# Designing a minibinder for a beta-hydroxyacyl-ACP dehydratase

The target is a beta-hydroxyacyl-ACP dehydratase from Lentisphaerota.

Target sequence: MAGSLVLDSDFPGFRGHFPGNPILPGACLIEAAVQLISCGTGKALLLAEVERVKFFSPVKPGEEVKLDFNIEYLPDAISAKGTMMSGDRKICTMKLKMTAGCCAG

Starting binder sequence: NPPLSAEEYYRLYNRSRVARIVFRNVARKDFGVSPRRADEVMRLIRRKSPRLFERVMRAFGRLLRALFFGEGEVDVEDIKRELKEILREFFRSL

Predicted structure:
Amino acid sequence: MAGSLVLDSDFPGFRGHFPGNPILPGACLIEAAVQLISCGTGKALLLAEVERVKFFSPVKPGEEVKLDFNIEYLPDAISAKGTMMSGDRKICTMKLKMTAGCCAG
Amino acid sequence: NPPLSAEEYYRLYNRSRVARIVFRNVARKDFGVSPRRADEVMRLIRRKSPRLFERVMRAFGRLLRALFFGEGEVDVEDIKRELKEILREFFRSL
């Protein structure tokens, strides 16, 4: 399961972070992963567990971040493990467990 | 910039669903504590043991800075190991 993300300098997540050095908050990267898996599975998913996460390198405005995740269907959850890259630069790795929320509306 | 106080980190912790999930994961996996009781345990640590509370918030410090400010490298497994040691000490003190 793969996707990409590009956020311009006017994305609200850069606001106030930091004058002269805008950096994407790590919480946005985790939300991006949840959204990728939600779209790919057709389910409205909520984060239930963070089994592992490592942040290696910051994301600046305009950088393309490529997401690559493998998923496993569990009886009551989806497990996802993957990596985010900007070119050859590793941004983060994570392993998450998600559960279905309300139905898609 | 000076490091944030334990109370300043706690305000960020309470704004972070990710950070709360990490704490709940350790409490459940290593101590059999439900998610609701894990939240109660965090509040109890803050109330009863300022020393252990400071250690919990310092353990979360790098994660909270990464989540809110995009700063620095962080490995959540290191944080989980520290939390496990702190929780073990806290429960022994009861």
């Amino acid at each position: 399961m793969a996707g990409s993300l590009v956020l311009d300098s006017d994305f609200p997540g850069f606001r106030g972070h930091f004058p002269g050095n805008p950096i994407l908050p790590g919480a946005c990267l985790i939300e991006a992963a949840v959204q990728l898996i939600s779209c790919g599975t057709g389910k409205a998913l909520l984060l239930a567990e963070v089994e592992r996460v490592k942040f290696f390198s910051p994301v600046k405005p305009g950088e393309e971040v490529k997401l690559d995740f493998n998923i496993e269907y569990l009886p009551d959850a989806i497990s996802a493990k993957g990596t985010m890259m900007s070119g050859d630069r590793k941004i983060c790795t994570m392993k998450l467990k998600m559960t279905a929320g309300c139905c898609a509306g | 910039n000076p490091p944030l106080s334990a109370e300043e980190y706690y305000r960020l912790y309470n704004r972070s669903r990710v950070a709360r999930i990490v704490f709940r994961n350790v409490a459940r996996k290593d101590f059999g504590v439900s998610p609701r009781r894990a939240d109660e345990v965090m509040r109890l640590i803050r109330r009863k043991s300022p020393r252990l509370f400071e250690r919990v918030m310092r353990a979360f410090g790098r994660l909270l800075r990464a989540l809110f400010f995009g700063e620095g490298e962080v490995d959540v497994e290191d944080i989980k190991r520290e939390l496990k040691e702190i929780l073990r000490e806290f429960f022994r003190s009861l």

All structures and outcomes described here are predicted by a model, and none comes from an experiment.

## Trial 1: V76E

For V76E, the model expects binding to fall sharply. The binder's Val76, in helix 5, rests against the target's Val53 and forms a backbone hydrogen bond with it. With glutamate there, the model finds no reliable way to dock the binder. A charged group probably suits this nonpolar contact poorly.

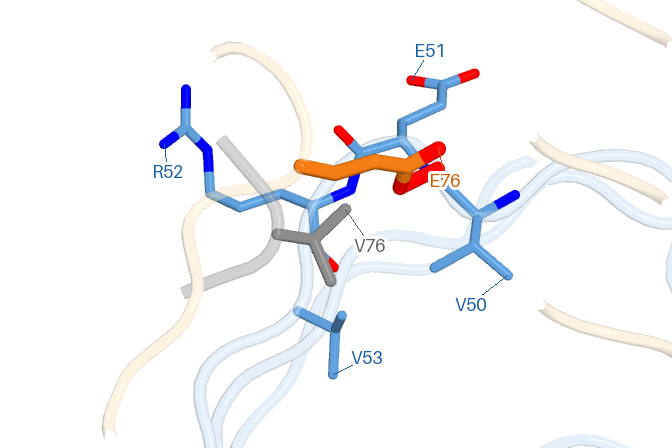
V76E beside target Val50 to Val53, with the old side chain gray, the new one orange and the target's residues blue. Throughout, dashed lines are the polar contacts of just the one model drawn; the text counts only contacts that most of the models share.

## Trial 2: E71P

E71P renders the binder neither more nor less potent in predicted binding. Glu71, in a binder loop, only grazes the target's Phe18, whereas proline lies against target Phe55, Ser57 and Pro58. The added contact brings no clear benefit, and Glu71 stays.

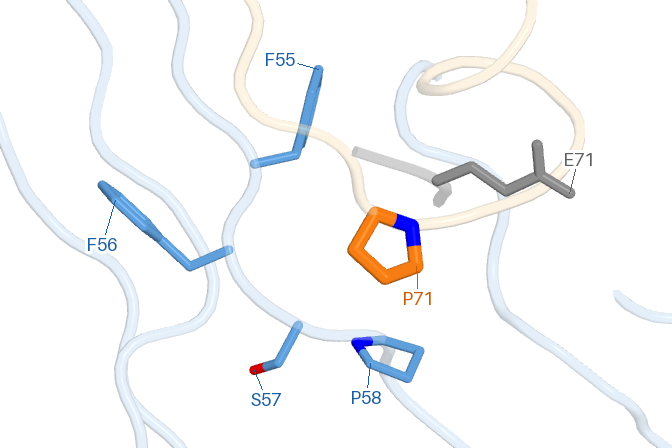
E71P near target Phe55 to Pro58, with the old binder laid onto the new pose.

## Trial 3: E77L

The binder is altered by E77L, and its predicted grip on the target stays about as it was. Both glutamate and leucine at this helix 5 position merely brush the target's Glu51 and Arg52. Leucine seems to find little to bury beside these charged residues, and is not kept.

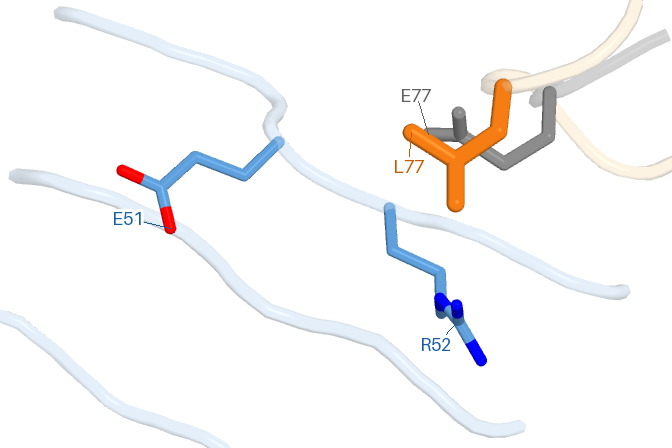
E77L beside target Glu51 and Arg52.

## Trial 4: L63K

Carrying L63K, the binder is predicted to bind far worse than the best design so far. Leu63, in helix 4, makes only slight contact with the target's Phe55, yet lysine leaves the model without a credible complex. So small a contact hardly explains the loss; leucine may help hold the binder's own fold together.

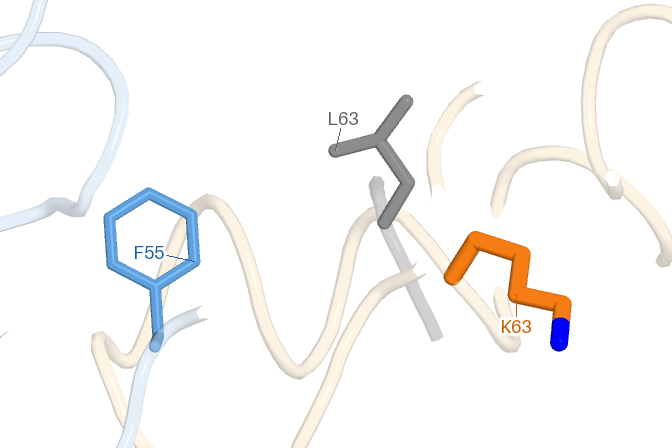
L63K near target Phe55.

## Trial 5: I21V and E77V

For I21V with E77V, the model expects binding to fall. Ile21, in binder helix 2, sits against the target's Leu47 and Glu49, which the shorter valine scarcely reaches. Val77 only skims target Glu51, and the binder's Leu67 loses its backbone hydrogen bond to target Ala27. The trial cannot show which change is responsible.

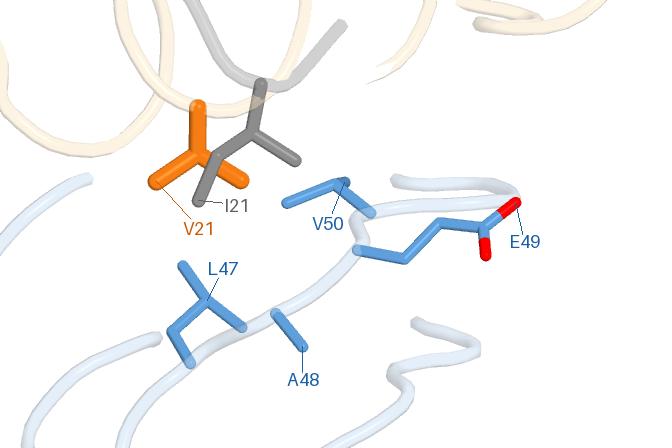
I21V beside target Leu47 to Val50.

## Trial 6: V74W and E77R

V74W and E77R together render the binder less potent in predicted binding. On the binder's strand, tryptophan extends Val74's contact with target Phe55 to Val53, while Arg77 brings positive charge near the target's Arg52 and Lys54. Binder Lys29 gains a salt bridge to target Glu49, and binder Val76 meets target Arg52. Charge repulsion, the bulky ring or both may outweigh these gains.

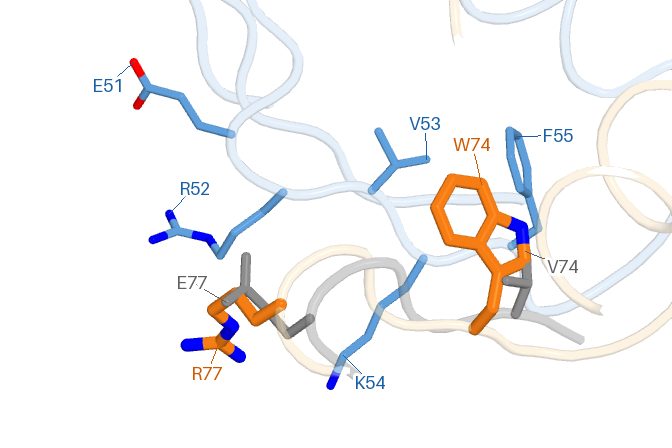
V74W and E77R along target Glu51 to Phe55.

## Trial 7: L94Q

The binder is altered by L94Q, and its modelled grip is thereby tightened. Neither residue at this C-terminal position keeps any lasting contact with the target. Binder Lys29 gains a salt bridge to target Glu49, but that also appeared in trial 6, so the contacts offer no firm explanation. L94Q is carried forward in the new best design so far.

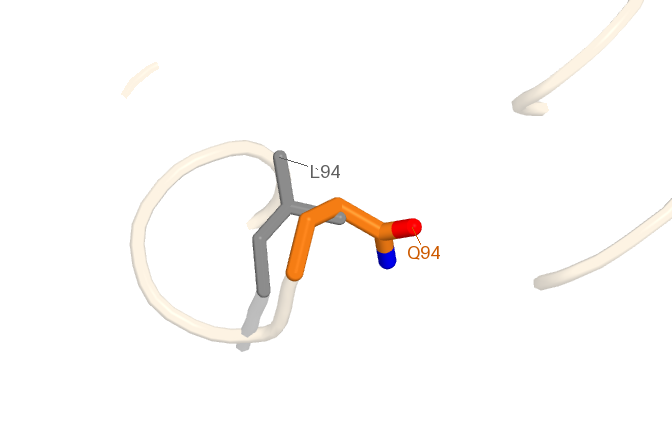
L94Q, with no target residue close enough to be drawn.

## Trial 8: E71D and E77Q

Carrying E71D and E77Q, the binder is expected to bind worse than the best design so far. Position 71 stays clear of the target with either acid. Glu77 lies against target Arg52 in the Gln94 design, whereas glutamine hydrogen-bonds to the backbone of target Glu51. Backbone hydrogen bonds from binder Ala66 to target Gly26 and from binder Val74 to target Phe55 disappear. Their loss may matter, but cannot be assigned to either change.

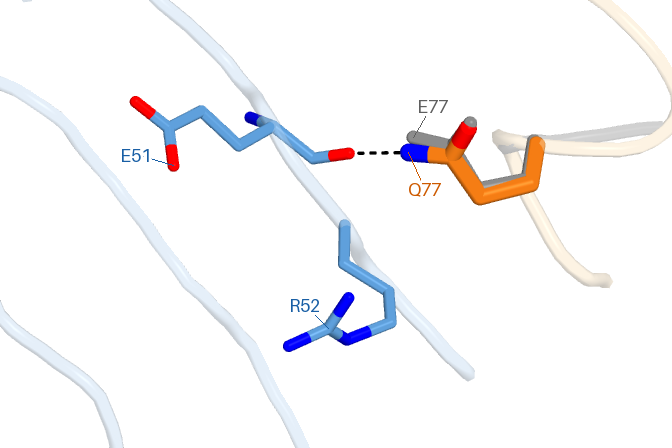
E77Q beside target Glu51 and Arg52.

## Trial 9: L67M

For L67M, the model expects binding to fall. Leu67, in binder helix 4, nestles against the target's Ala27 and Phe55 and makes backbone hydrogen bonds with Gly26 and Ala27. Methionine keeps the Gly26 bond and touches Gly26 and Phe55, but lets go of Ala27. The binder also loses the backbone bonds of Ala66 and Val74, and Ile21's contact with target Glu49. Both side chains are nonpolar, so leucine's branched shape probably matters.

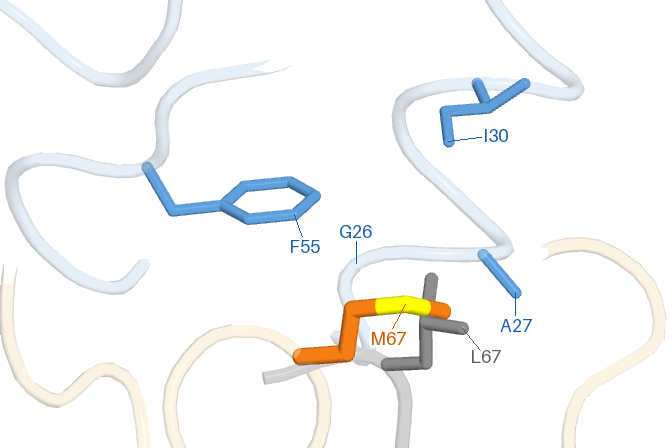
L67M among target Gly26, Ala27, Ile30 and Phe55.

## Trial 10: L67D

L67D renders the binder far less potent in predicted binding. Of leucine's interactions, aspartate retains only a hydrogen bond to the backbone of target Gly26, and binder Ala66 and Val74 again lose their backbone bonds. New contacts elsewhere, including a salt bridge from binder Arg17 to target Glu31, do not compensate. A short, charged side chain appears ill suited to the nonpolar surface of target Ala27 and Phe55.

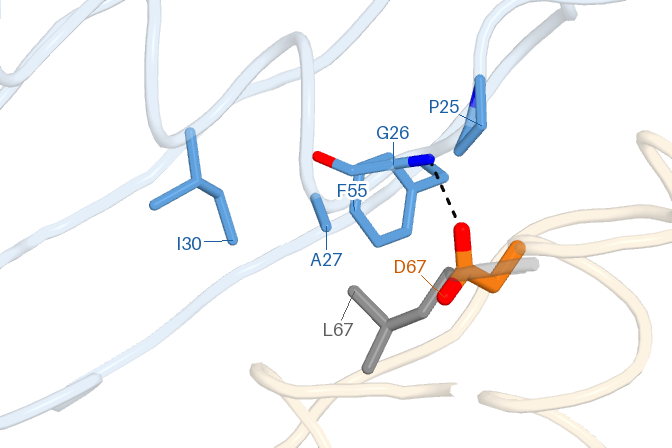
L67D near target Gly26, Ala27 and Phe55.

## Trial 11: R28P

The binder is altered by R28P, and its predicted grip is greatly loosened. Arg28, in helix 2, forms a salt bridge with target Glu49, while proline makes no sustained target contact. Binder Asp75 gains a salt bridge to target Arg52, but binder Leu67 and Val74 lose backbone bonds to target Ala27 and Phe55. Proline lacks the amide hydrogen a helix needs, so distortion of the helix may explain these distant effects.

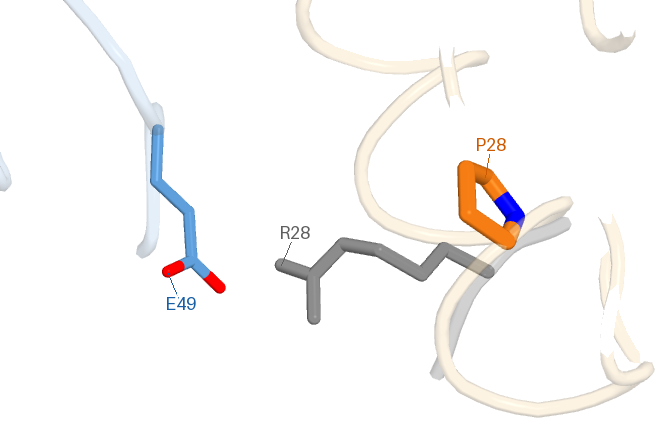
R28P near target Glu49.

## Trial 12: V18I and R28K

Carrying V18I and R28K, the binder is predicted to bind much like the best design so far. In helix 2, isoleucine adds target Ala27 to Val18's contact with Ile30. Lys28 does not maintain the salt bridge to target Glu49, and binder Lys29 loses its bridge too. Unless isoleucine offsets the loss, these bridges are dispensable, which suggests that proline's harm in trial 11 was structural. Neither change is kept.

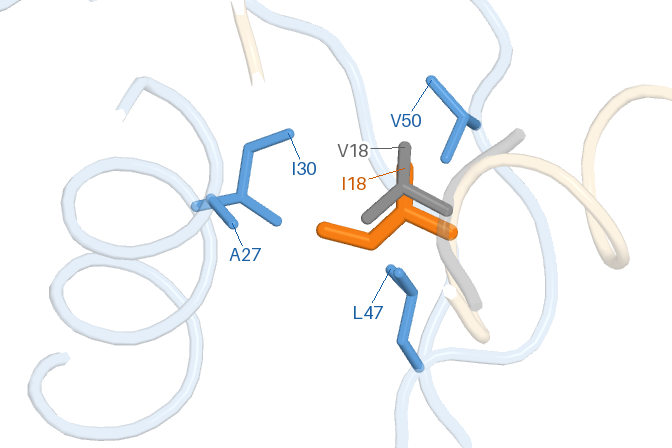
V18I among target Ala27, Ile30, Leu47 and Val50.

## Trial 13: E73G

For E73G, the model expects binding to rise sharply. Glu73, on the binder's strand, leans against the target's Phe56. Glycine instead forms backbone hydrogen bonds with target Phe55 and Phe56. With no side chain and greater backbone freedom, it probably lets the strand settle against the target's strand edge. E73G joins L94Q in the best design so far.

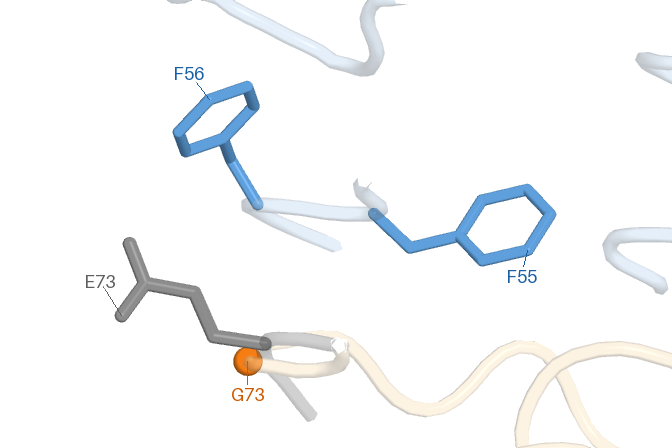
E73G beside target Phe55 and Phe56.

## Trial 14: I21V and G72A

I21V and G72A together leave the binder about equally potent in predicted binding. Binder Val21 keeps contact with target Glu49 but gives up Leu47. In the binder's loop, Gly72 only skirts target Phe55 to Ser57, whereas alanine's methyl group rests on Phe56 and Ser57. The effects may cancel or may both be small, and the pair is set aside.

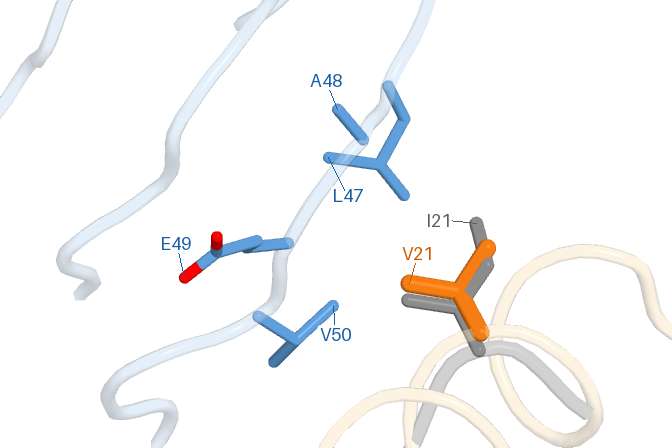
I21V next to target Leu47 to Val50.

## Trial 15: K29Y

The binder is altered by K29Y, and its modelled grip is essentially unchanged. Lys29, in helix 2, forms a salt bridge with target Glu49; tyrosine hydrogen-bonds to that residue and lies against it. One interaction seems to stand in for the other, so a positive charge appears unnecessary here. Lys29 remains.

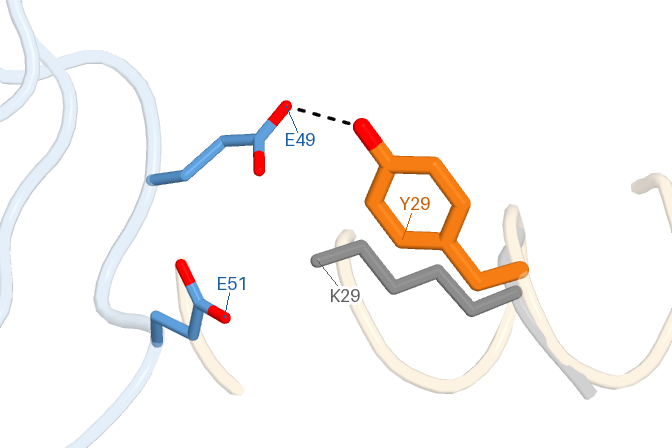
K29Y near target Glu49 and Glu51.

## Trial 16: N25V

Carrying N25V, the binder is expected to bind worse than the best design so far. Asn25, in helix 2, contacts target Glu49 and hydrogen-bonds to the backbone of target Val50. Valine preserves the contact, but its side chain cannot form the bond. It probably leaves a polar backbone group on the target's strand without a partner.

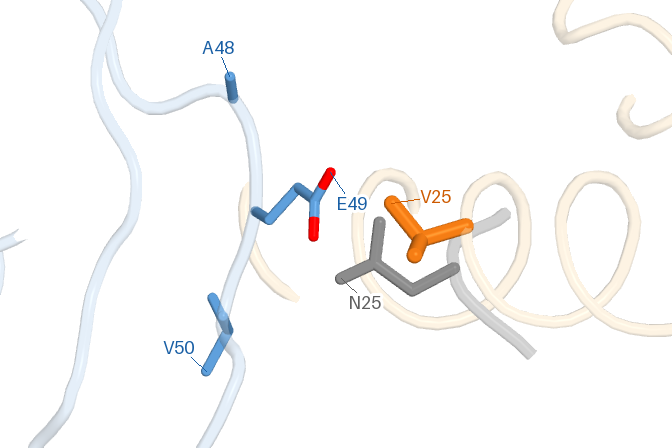
N25V beside target Ala48, Glu49 and Val50.

## Trial 17: I21V and L67Y

For I21V with L67Y, the model expects binding to fall steeply. Binder Val21 again loses target Leu47, which binder Val18 now touches. Tyr67 keeps the backbone bonds to target Gly26 and Ala27, but its side chain lies against Ala27 and Ile30 instead of Ala27 and Phe55. Since I21V was tolerated alongside G72A, the larger tyrosine is the likelier cause, although it is not tested alone.

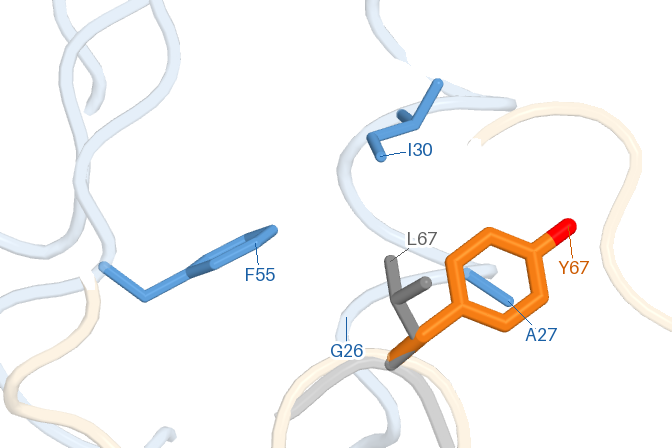
L67Y among target Gly26, Ala27, Ile30 and Phe55.

## Trial 18: G70H

G70H renders the binder far less potent in predicted binding. Gly70, in the loop after helix 4, lightly touches the target's Ile23 to Gly26 and Pro58. Histidine presses against Ile23 and Pro58, while binder Arg17, Ala66 and Leu67 lose hydrogen bonds to the backbones of target Leu47, Gly26 and Ala27, respectively. The ring probably needs more room than this site offers and displaces the binder.

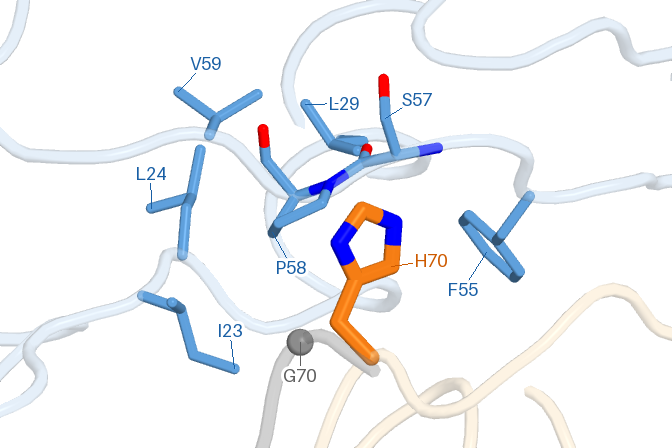
G70H near target Ile23, Leu24, Phe55 and Pro58.

## Trial 19: F60M and G72A

The binder is altered by F60M and G72A, and its predicted grip is thereby tightened. Position 60, in helix 4, has no persistent target contact with either residue. Ala72 rests on target Ser57, which glycine only brushed, while binder Leu67 and Val74 no longer press against target Phe55. The contacts do not clearly explain the gain, and neither change is tested alone. Both are kept.

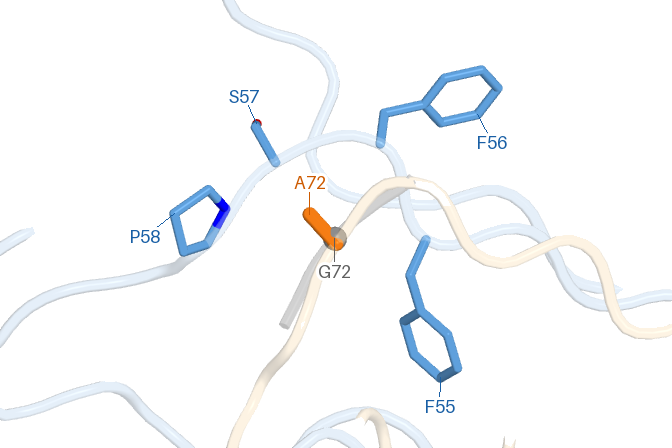
G72A beside target Phe55 to Pro58.

## The resulting design

The best design overall carries F60M, G72A, E73G and L94Q. It is predicted to bind far better than the starting design, and the model is confident of its interface.

Final binder sequence: NPPLSAEEYYRLYNRSRVARIVFRNVARKDFGVSPRRADEVMRLIRRKSPRLFERVMRAMGRLLRALFFGEAGVDVEDIKRELKEILREFFRSQ

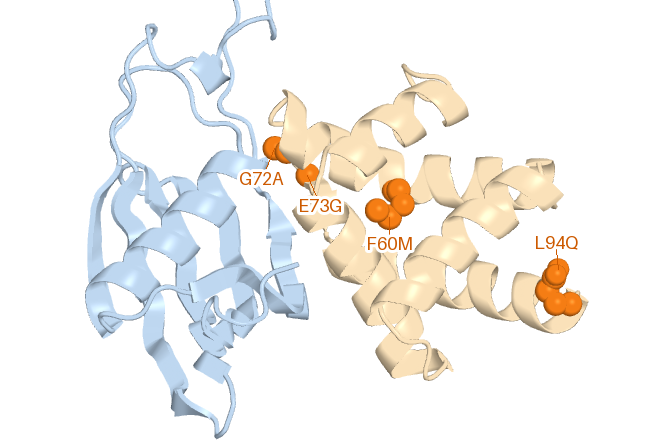
The whole final complex, with the target pale blue, the binder pale orange and the side chains that differ from the start as orange spheres.

## What this target wants from a binder

The predictions favor a binder that hydrogen-bonds to the target's exposed backbone. Binder Gly73 and Val74 pair with target Phe55, and binder Val76 with target Val53. Binder Ala66 and Leu67 engage the backbone at target Gly26 and Ala27, while binder Arg17, Asn25 and Lys80 reach that of target Leu47, Val50 and Glu51.

Among binder side chains, the model prefers glycine at 70 and 73, leucine at 63 and 67, a nonpolar residue such as valine at 76, and a hydrogen-bonding one such as asparagine at 25. Binder Val18, Ile21, Val22 and Phe69 supply nonpolar contact with target Ile30, Leu47, Val50 and Phe18, respectively. Positions 29, 71 and 77 each tolerate a quite different residue, without predicted gain. Away from the interface, Gln94 is favored, as is Met60 in combination with Ala72.

The predictions argue against charge at binder positions 63, 67 and 76, bulk at 70, proline at 28 and, less certainly, a large ring at 67 or positive charge facing target Arg52 and Lys54. Added contacts alone are a poor guide, especially when they come at the cost of backbone hydrogen bonds.